Q: What is the target, and where does the binder sit?

A: It is a DinB superfamily protein from Paenibacillus. A 92-residue minibinder lays its second and third helices across a mostly helical site rich in aromatic residues and histidines. Every structure and outcome here is computed, and none is measured.

Q: The target sequence is: MRAEYVFHVLNKHLDQLIEVFNNCPPEKRNVIPDGFKNHIHWHLGHVLAVTQFHVFGLAEQAPIFPESYDNLFAYGTKPADWQEDEKLPQWEVLIAQLNELRQAIHETFENRLDEPVNENFLKAQNIGELIYATSLHMFYHQGVVYGIIHALK

The starting binder, our first reference, is: GSFKVFIDIDELTPNQKAFYEELDKEYEKAEKEIKKVKNPKEFIDLFDKTVEKVQKALVKAAKGDDDEMTFFQLIFEFFFGLVKLFEKKEKQ

Folding the sequences together gives this model.
């Protein structure tokens, strides 16, 4: 894939998702409406943790943010299962880290998009496809977050 | 133009199947539009327009269905298919 497509798709979806997060009233961030298992704060952390996993983890690069985020935010986690001794990162910290992660993706991979990756569950064949896949994961969570915001009105 | 997926369509929930059927319709439209695309910028514009349509279908279909992995895989295979179609056109 061309670098201009990969980074256009990444930046567009990340910008849209951050806008949705920034427009979420603070009192709604940790509310789970009927029909959902996760609140918007979880979705923010989940996108951060899973983006790192998709792009850095599957490309065999060291994580930028703590692996302990996976305890809270990995696939299959939910707030109802969180342990009392686990510290939920602050919303503003997670937003800042998501922007840091975007920059780290650009700096680490902008000249490596065609570099092959090992067999993975995304069936991505190179780093550009990993970045592309995680951008579409952001797209999915944007849709779910819109649904939560609508349900809380 | 059939939208091809690795997922067993017979095992999809009703919401997931409705989403798949909408994706199949939108994929056929996008295949026809890709033939008219002259350059990478026009492909990006088509991609972004298609994203808006798929997003509306996703919001509706995901209500009451929290199977993240299935929805994500359908979305990924859809848009990955479109990029591959355009890349093939560029090589010709």
């Amino acid at each position: 894939m061309r670098a201009e497509y990969v980074f256009h798709v990444l930046n567009k979806h990340l910008d849209q998702l951050i806008e949705v997060f920034n427009n979420c009233p603070p009192e709604k961030r940790n509310v789970i409406p009927d029909g959902f298992k996760n609140h918007i704060h979880w979705h923010l952390g989940h996108v951060l943790a899973v983006t790192q996993f998709h792009v850095f983890g599957l490309a065999e690069q060291a994580p930028i943010f703590p692996e302990s985020y996976d305890n809270l935010f990995a696939y299959g986690t939910k707030p109802a299962d969180w342990q009392e001794d686990e510290k939920l990162p602050q919303w503003e910290v997670l937003i800042a880290q998501l922007n840091e992660l975007r920059q780290a993706i650009h700096e680490t991979f902008e000249n490596r998009l065609d570099e092959p990756v090992n067999e993975n569950f995304l069936k991505a064949q190179n780093i550009g496809e990993l970045i592309y896949a995680t951008s579409l994961h952001m797209f999915y969570h944007q849709g779910v977050v819109y649904g939560i915001i609508h349900a809380l009105k | 133009g059939s939208f091809k997926v690795f997922i067993d369509i017979d095992e999809l929930t009703p919401n997931q199947k409705a989403f798949y059927e909408e994706l199949d319709k939108e994929y056929e439209k996008a295949e026809k539009e890709i033939k008219k695309v002259k350059n990478p910028k026009e492909f990006i514009d088509l991609f972004d327009k298609t994203v808006e349509k798929v997003q509306k279908a996703l919001v509706k279909a995901a209500k009451g269905d929290d199977d993240e992995m299935t929805f994500f895989q359908l979305i990924f295979e859809f848009f990955f298919g479109l990029v591959k179609l355009f890349e093939k056109k560029e090589k010709q």

Round 1 makes E68F and E90H in binder helix 3. E68 hydrogen-bonds to target H46, H137 and H141, and E90 forms a salt bridge with target R2. Should I prioritize this variant?

A: No, predicted binding falls sharply. The variant has no reliable pose, but phenylalanine cannot make the glutamate's hydrogen bonds. This round cannot separate the two substitutions.

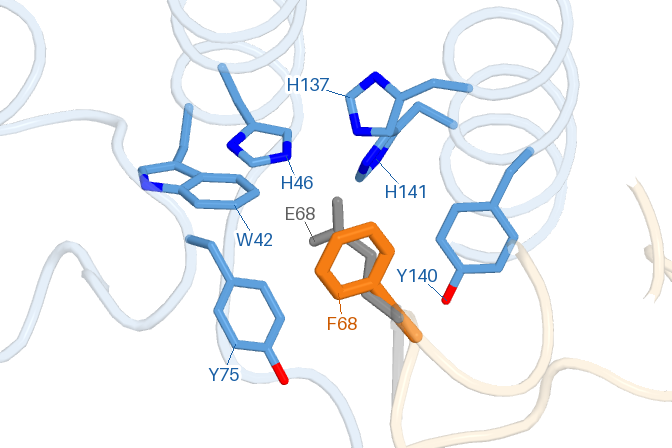
E68F near target H46, H137 and H141, with the old side chain gray, the new one orange and target residues blue. The close-ups each come from a single predicted structure, whose polar contacts are dashed; a bond that most other predictions lack is treated as absent in the text.

Q: Round 2 is F79I, in helix 3. F79 touches target L136, and its backbone hydrogen-bonds to target Y132. Does this make a weaker binder?

A: Yes, it is predicted to be much weaker. I79 still meets L136, but the hydrogen bond goes, and binder V51 loses target H13. The shorter, branched side chain may seat the helix differently.

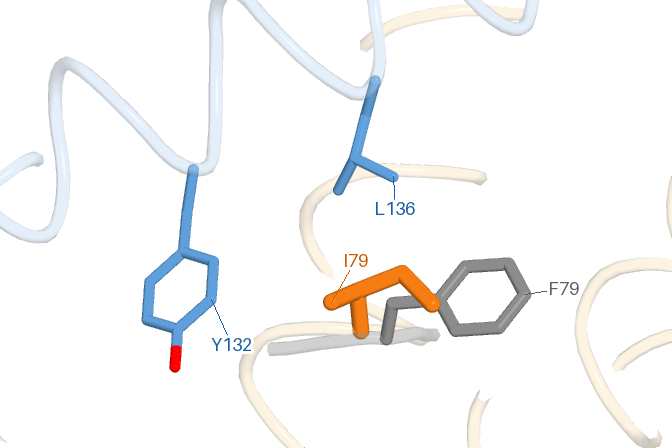
F79I with target Y132 and L136.

Q: Round 3 pairs F80L with E90K. F80 rests against target E129 and Y132, while E90 pairs with target R2. How does this rank against the reference?

A: About level in predicted binding, so the reference stays. L80 keeps only E129, and K90 touches target M1. Binder E87 takes over the salt bridge to R2, which may offset the losses.

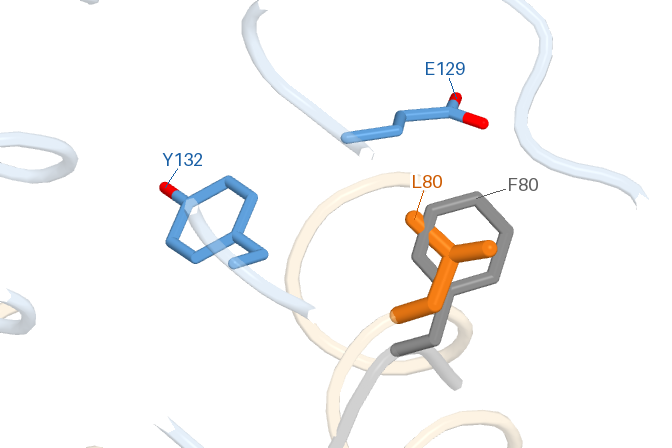
F80L with target E129 and Y132.

Q: Round 4 is D48S, in helix 2. D48 hydrogen-bonds to target H8 and forms a salt bridge with target K12. What is the expected outcome?

A: Probably much diminished binding. S48 only grazes K12. Serine is uncharged and seems too short to replace either interaction.

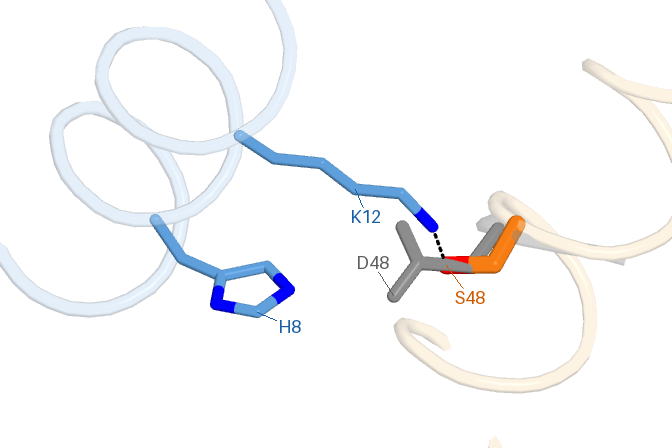
D48S with target H8 and K12.

Q: Round 5 is E68I alone. Besides bonding to the target's histidines, E68 lies against its Y75 and Y140. Which way does this push binding?

A: Steeply downward in the prediction, with no dependable pose. Both hydrophobic replacements fare badly, suggesting that the histidine cluster needs a polar partner.

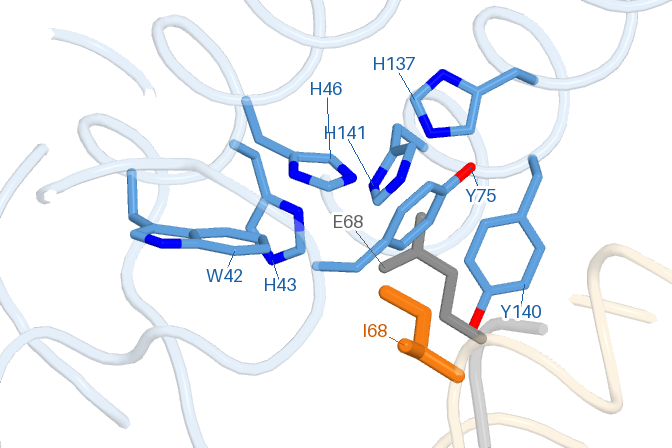
E68I with target H46, Y75, H137, Y140 and H141.

Q: Round 6 is Q55M, in helix 2. Q55 touches target F139 and hydrogen-bonds to its backbone. Is this one to prioritize?

A: Yes, predicted binding rises greatly. M55 gives up the hydrogen bond but lies across target F139, Q142, G143 and Y146. A flexible nonpolar chain apparently suits this patch better than an amide, which is costly to remove from water. This variant becomes the reference.

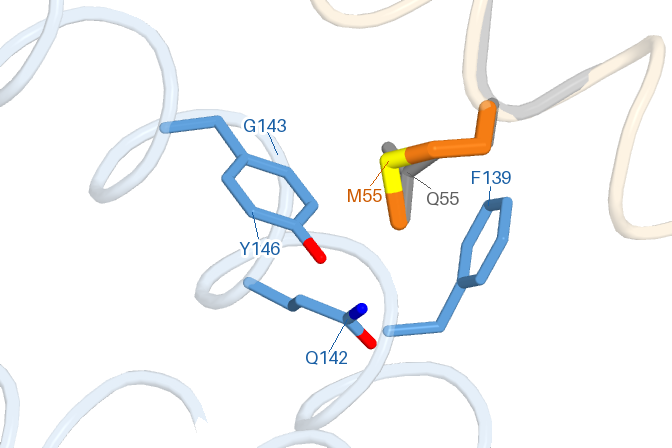
Q55M with target F139, Q142, G143 and Y146.

Q: Round 7 combines I44Q with F79I. I44, in helix 2, touches target Y5 and H8, and F79 meets target Y132 and L136. Is the binder weaker?

A: Yes, far weaker as modelled. Q44 retains only Y5, and I79 only L136. F79I is already harmful alone, so the share owed to I44Q is unknown.

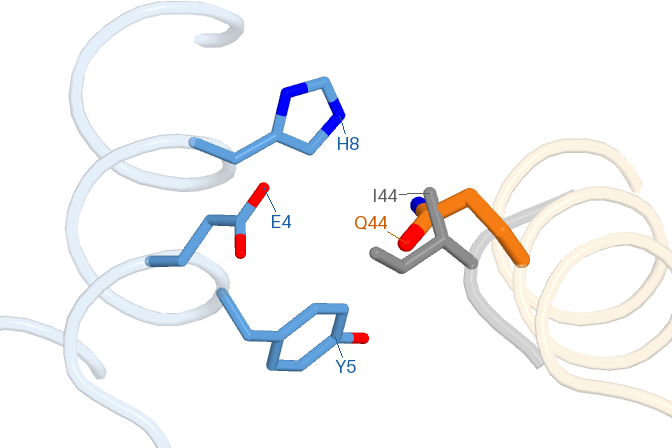
I44Q with target E4, Y5 and H8.

Q: Round 8 is D48H. In this reference, D48 hydrogen-bonds to target H8 and touches target K12. Where does the variant rank?

A: Far below the reference in predicted binding. H48 keeps both contacts, so they do not explain the drop. Losing the negative charge near K12 may matter, as may losses elsewhere, including the salt bridge from binder D66 to target K37.

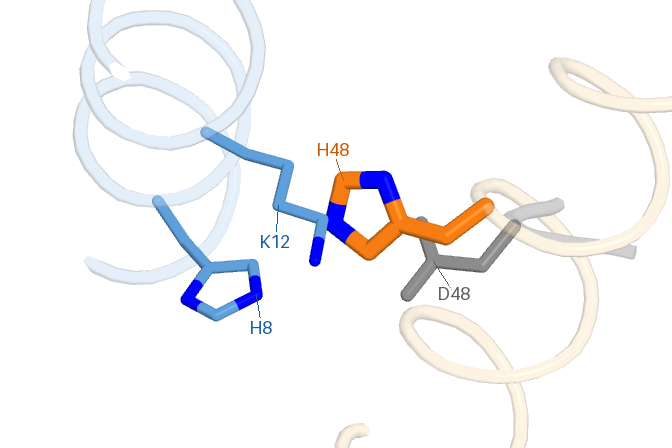
D48H with target H8 and K12.

Q: Round 9 makes L58Y and E90W. L58, in helix 2, sits against target F139, Y140 and G143, and E90 pairs with target R2. What should I expect?

A: Much poorer predicted binding, and no trustworthy pose. Tyrosine may be too large for the leucine's space, though the tryptophan could also contribute.

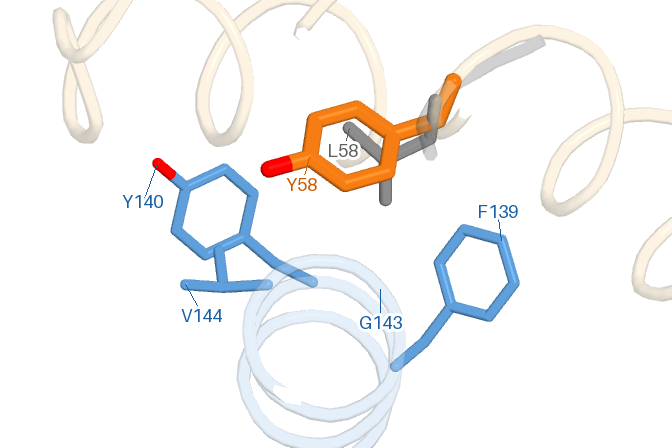
L58Y with target F139, Y140, G143 and V144.

Q: Round 10 makes P40M and D48R, both in helix 2. P40 touches target R2 and Y5, and D48 engages target H8 and K12. Which way does binding move?

A: Sharply downward, by prediction. M40 meets target M1 and Y5, while R48 loses H8 and hardly reaches K12. A positive charge beside that lysine is a likely culprit, given the other results at binder position 48, but its effect is not isolated.

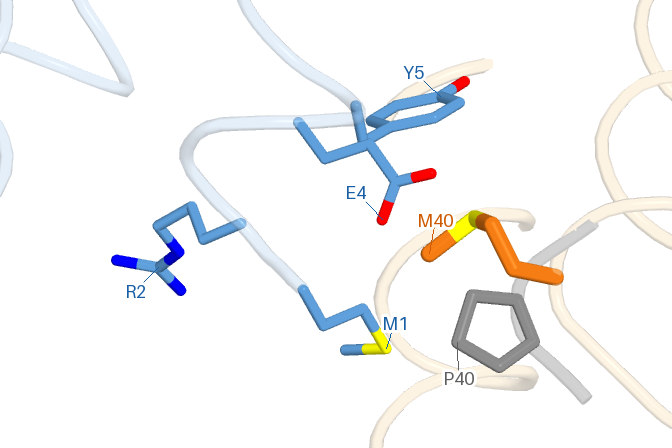
P40M with target M1, R2, E4 and Y5.

Q: Round 11 makes I75F and F76L in helix 3. I75 contacts target L136, F139 and Y140, and F76 contacts target A133. Does this deserve priority?

A: No, computed binding drops a long way. F75 loses L136, while L76 reaches target L122, A133 and L136. The binder shifts, and its P40 and F43 leave target Y5. Extra bulk at position 75 may displace it, although either substitution could be responsible.

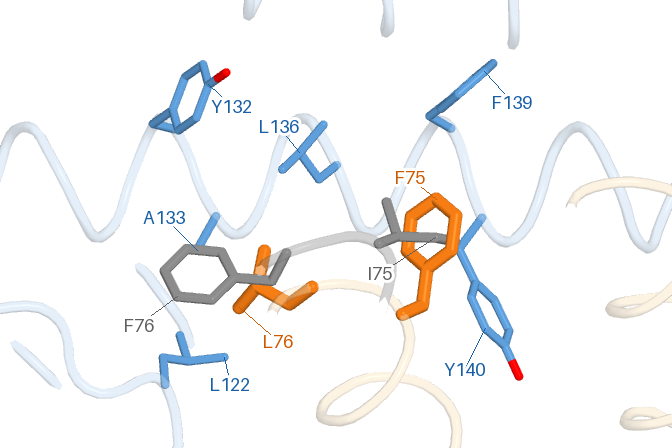
I75F and F76L with target L122, A133, L136, F139 and Y140.

Q: Round 12 makes P40L and V51S in helix 2. P40 touches target R2 and Y5, and V51 touches target H13 and F139. Do these weaken the binder?

A: No, it is predicted to be stronger. L40 meets target R2 and E4, and S51 keeps only F139. Binder I44 gains target E4, and binder F47 gains target Y5 and H13, though a few contacts elsewhere go. Helix 2 may settle better against the target's N-terminal helix. Neither substitution can be credited alone, and both join Q55M in the reference.

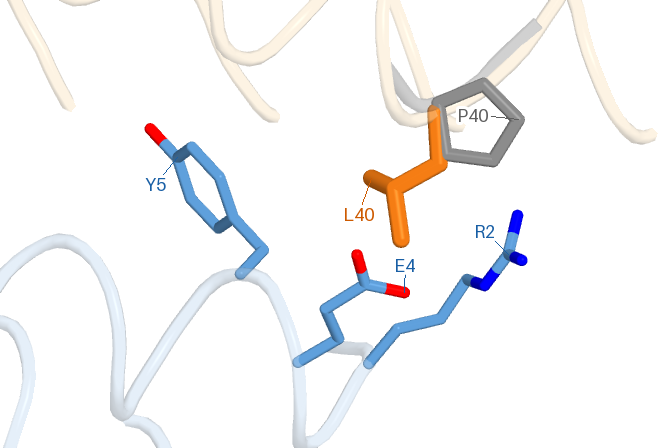
P40L with target R2, E4 and Y5.

Q: Round 13 pairs D66H with F79Y. D66, in a binder loop, makes a salt bridge to target K37 and a hydrogen bond to its backbone. F79 meets target Y132, L136 and F139. How does the pair rank?

A: Roughly level with the reference in the predictions, so it is not kept. H66 rests against target F36 and K37. Y79 touches Y132 and L136 and preserves the backbone hydrogen bond that isoleucine loses, suggesting that an aromatic ring matters here.

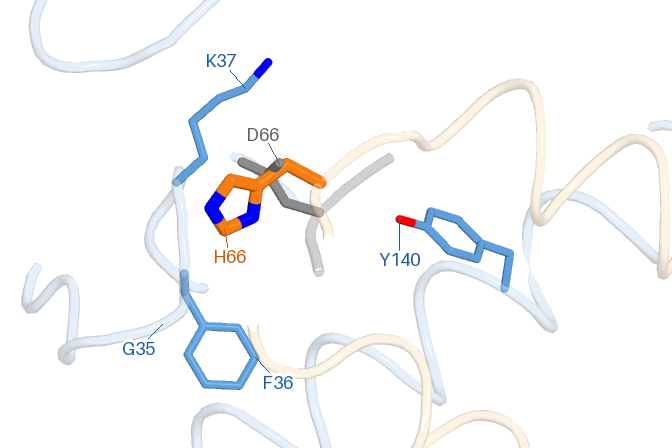
D66H with target G35, F36, K37 and Y140.

Q: Round 14 is F47V, in helix 2. F47 spans target Y5, V9, H13 and Y132. What outcome is expected?

A: Probably unchanged binding, and the reference stands. V47 keeps only Y5, so the contacts do not explain why this costs so little. It also cautions against crediting round 12 to F47's added contacts.

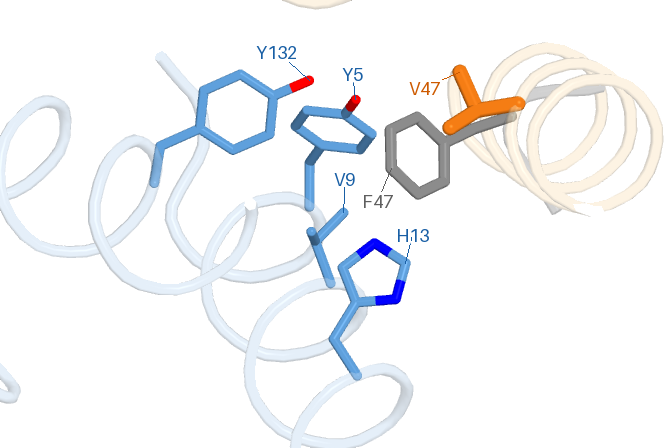
F47V with target Y5, V9, H13 and Y132.

Q: Round 15 makes G1R and V83K. Binder G1 has no stable contact with the target, while V83, in helix 3, touches target M1, Y5 and Y132. Where do these push binding?

A: Predicted binding stays about where it is, and neither is carried forward. R1 finds no lasting partner. K83 keeps the valine's contacts and adds a salt bridge to target E129, whose benefit may be offset by the cost of taking the charges out of water.

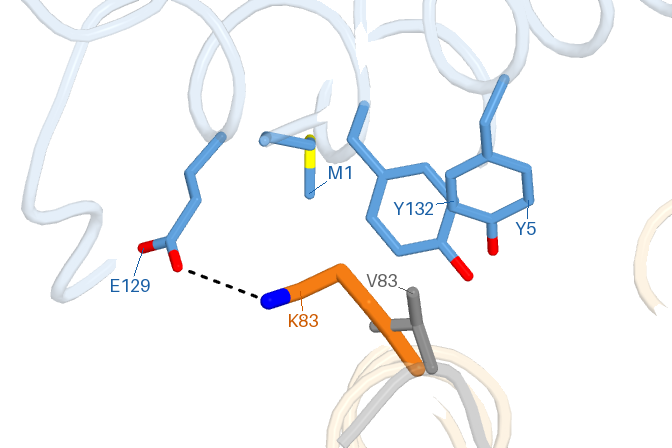
V83K with target M1, Y5, E129 and Y132.

Q: Round 16 is M55I. M55 now touches target F139, Q142 and G143. Should I favor making it?

A: There is no particular reason to: predicted binding is about the same, and methionine stays. I55 reaches the same residues, which suggests that nonpolar coverage matters more than the exact shape.

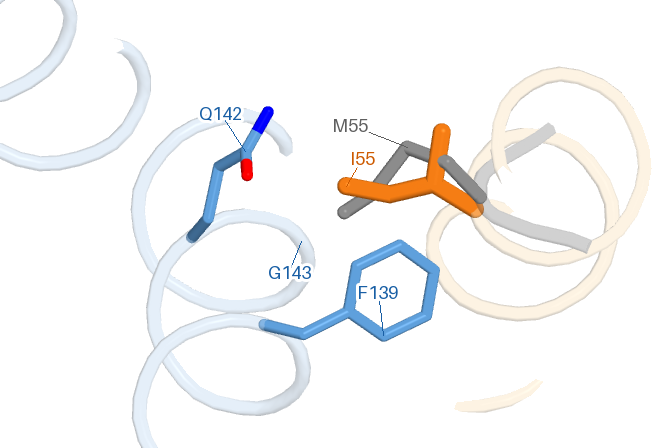
M55I with target F139, Q142 and G143.

Q: Round 17 is F76I, where F76 touches target A133. Does it weaken binding?

A: No, modelled binding is essentially unchanged, and the reference holds. I76 contacts target A133 and L136, so a smaller hydrophobic side chain appears sufficient.

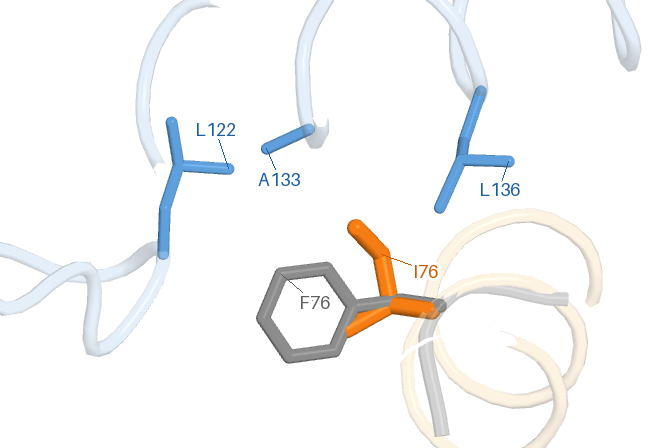
F76I with target L122, A133 and L136.

Q: Which design is best overall?

A: The round 12 variant, carrying P40L, V51S and Q55M. It is predicted to bind far better than the start, with a confidently modelled interface.

Its sequence is: GSFKVFIDIDELTPNQKAFYEELDKEYEKAEKEIKKVKNLKEFIDLFDKTSEKVMKALVKAAKGDDDEMTFFQLIFEFFFGLVKLFEKKEKQ

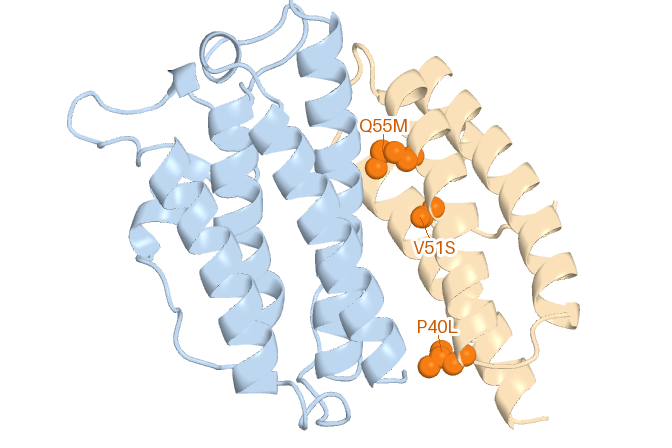
The final complex, with the target pale blue, the binder pale orange and side chains that differ from the start as orange spheres.

Q: What does this target want from a binder?

A: The predictions favor two acidic anchors: binder E68 at target H46, H137 and H141, and binder D48 beside target H8 and K12. They also favor methionine or isoleucine at binder position 55, over target F139, Q142 and G143, and an aromatic ring at binder position 79, against target L136. Binder L40 and S51 are favored as a pair.

Binder positions 47, 76 and 80 appear to tolerate smaller hydrophobic residues, and 66, 83 and 90 accept changes of charge in some combinations. The predictions argue against replacing either anchor or putting isoleucine at 79. Less certainly, since the evidence comes from paired substitutions, they also disfavor bulky rings in place of binder L58 and I75.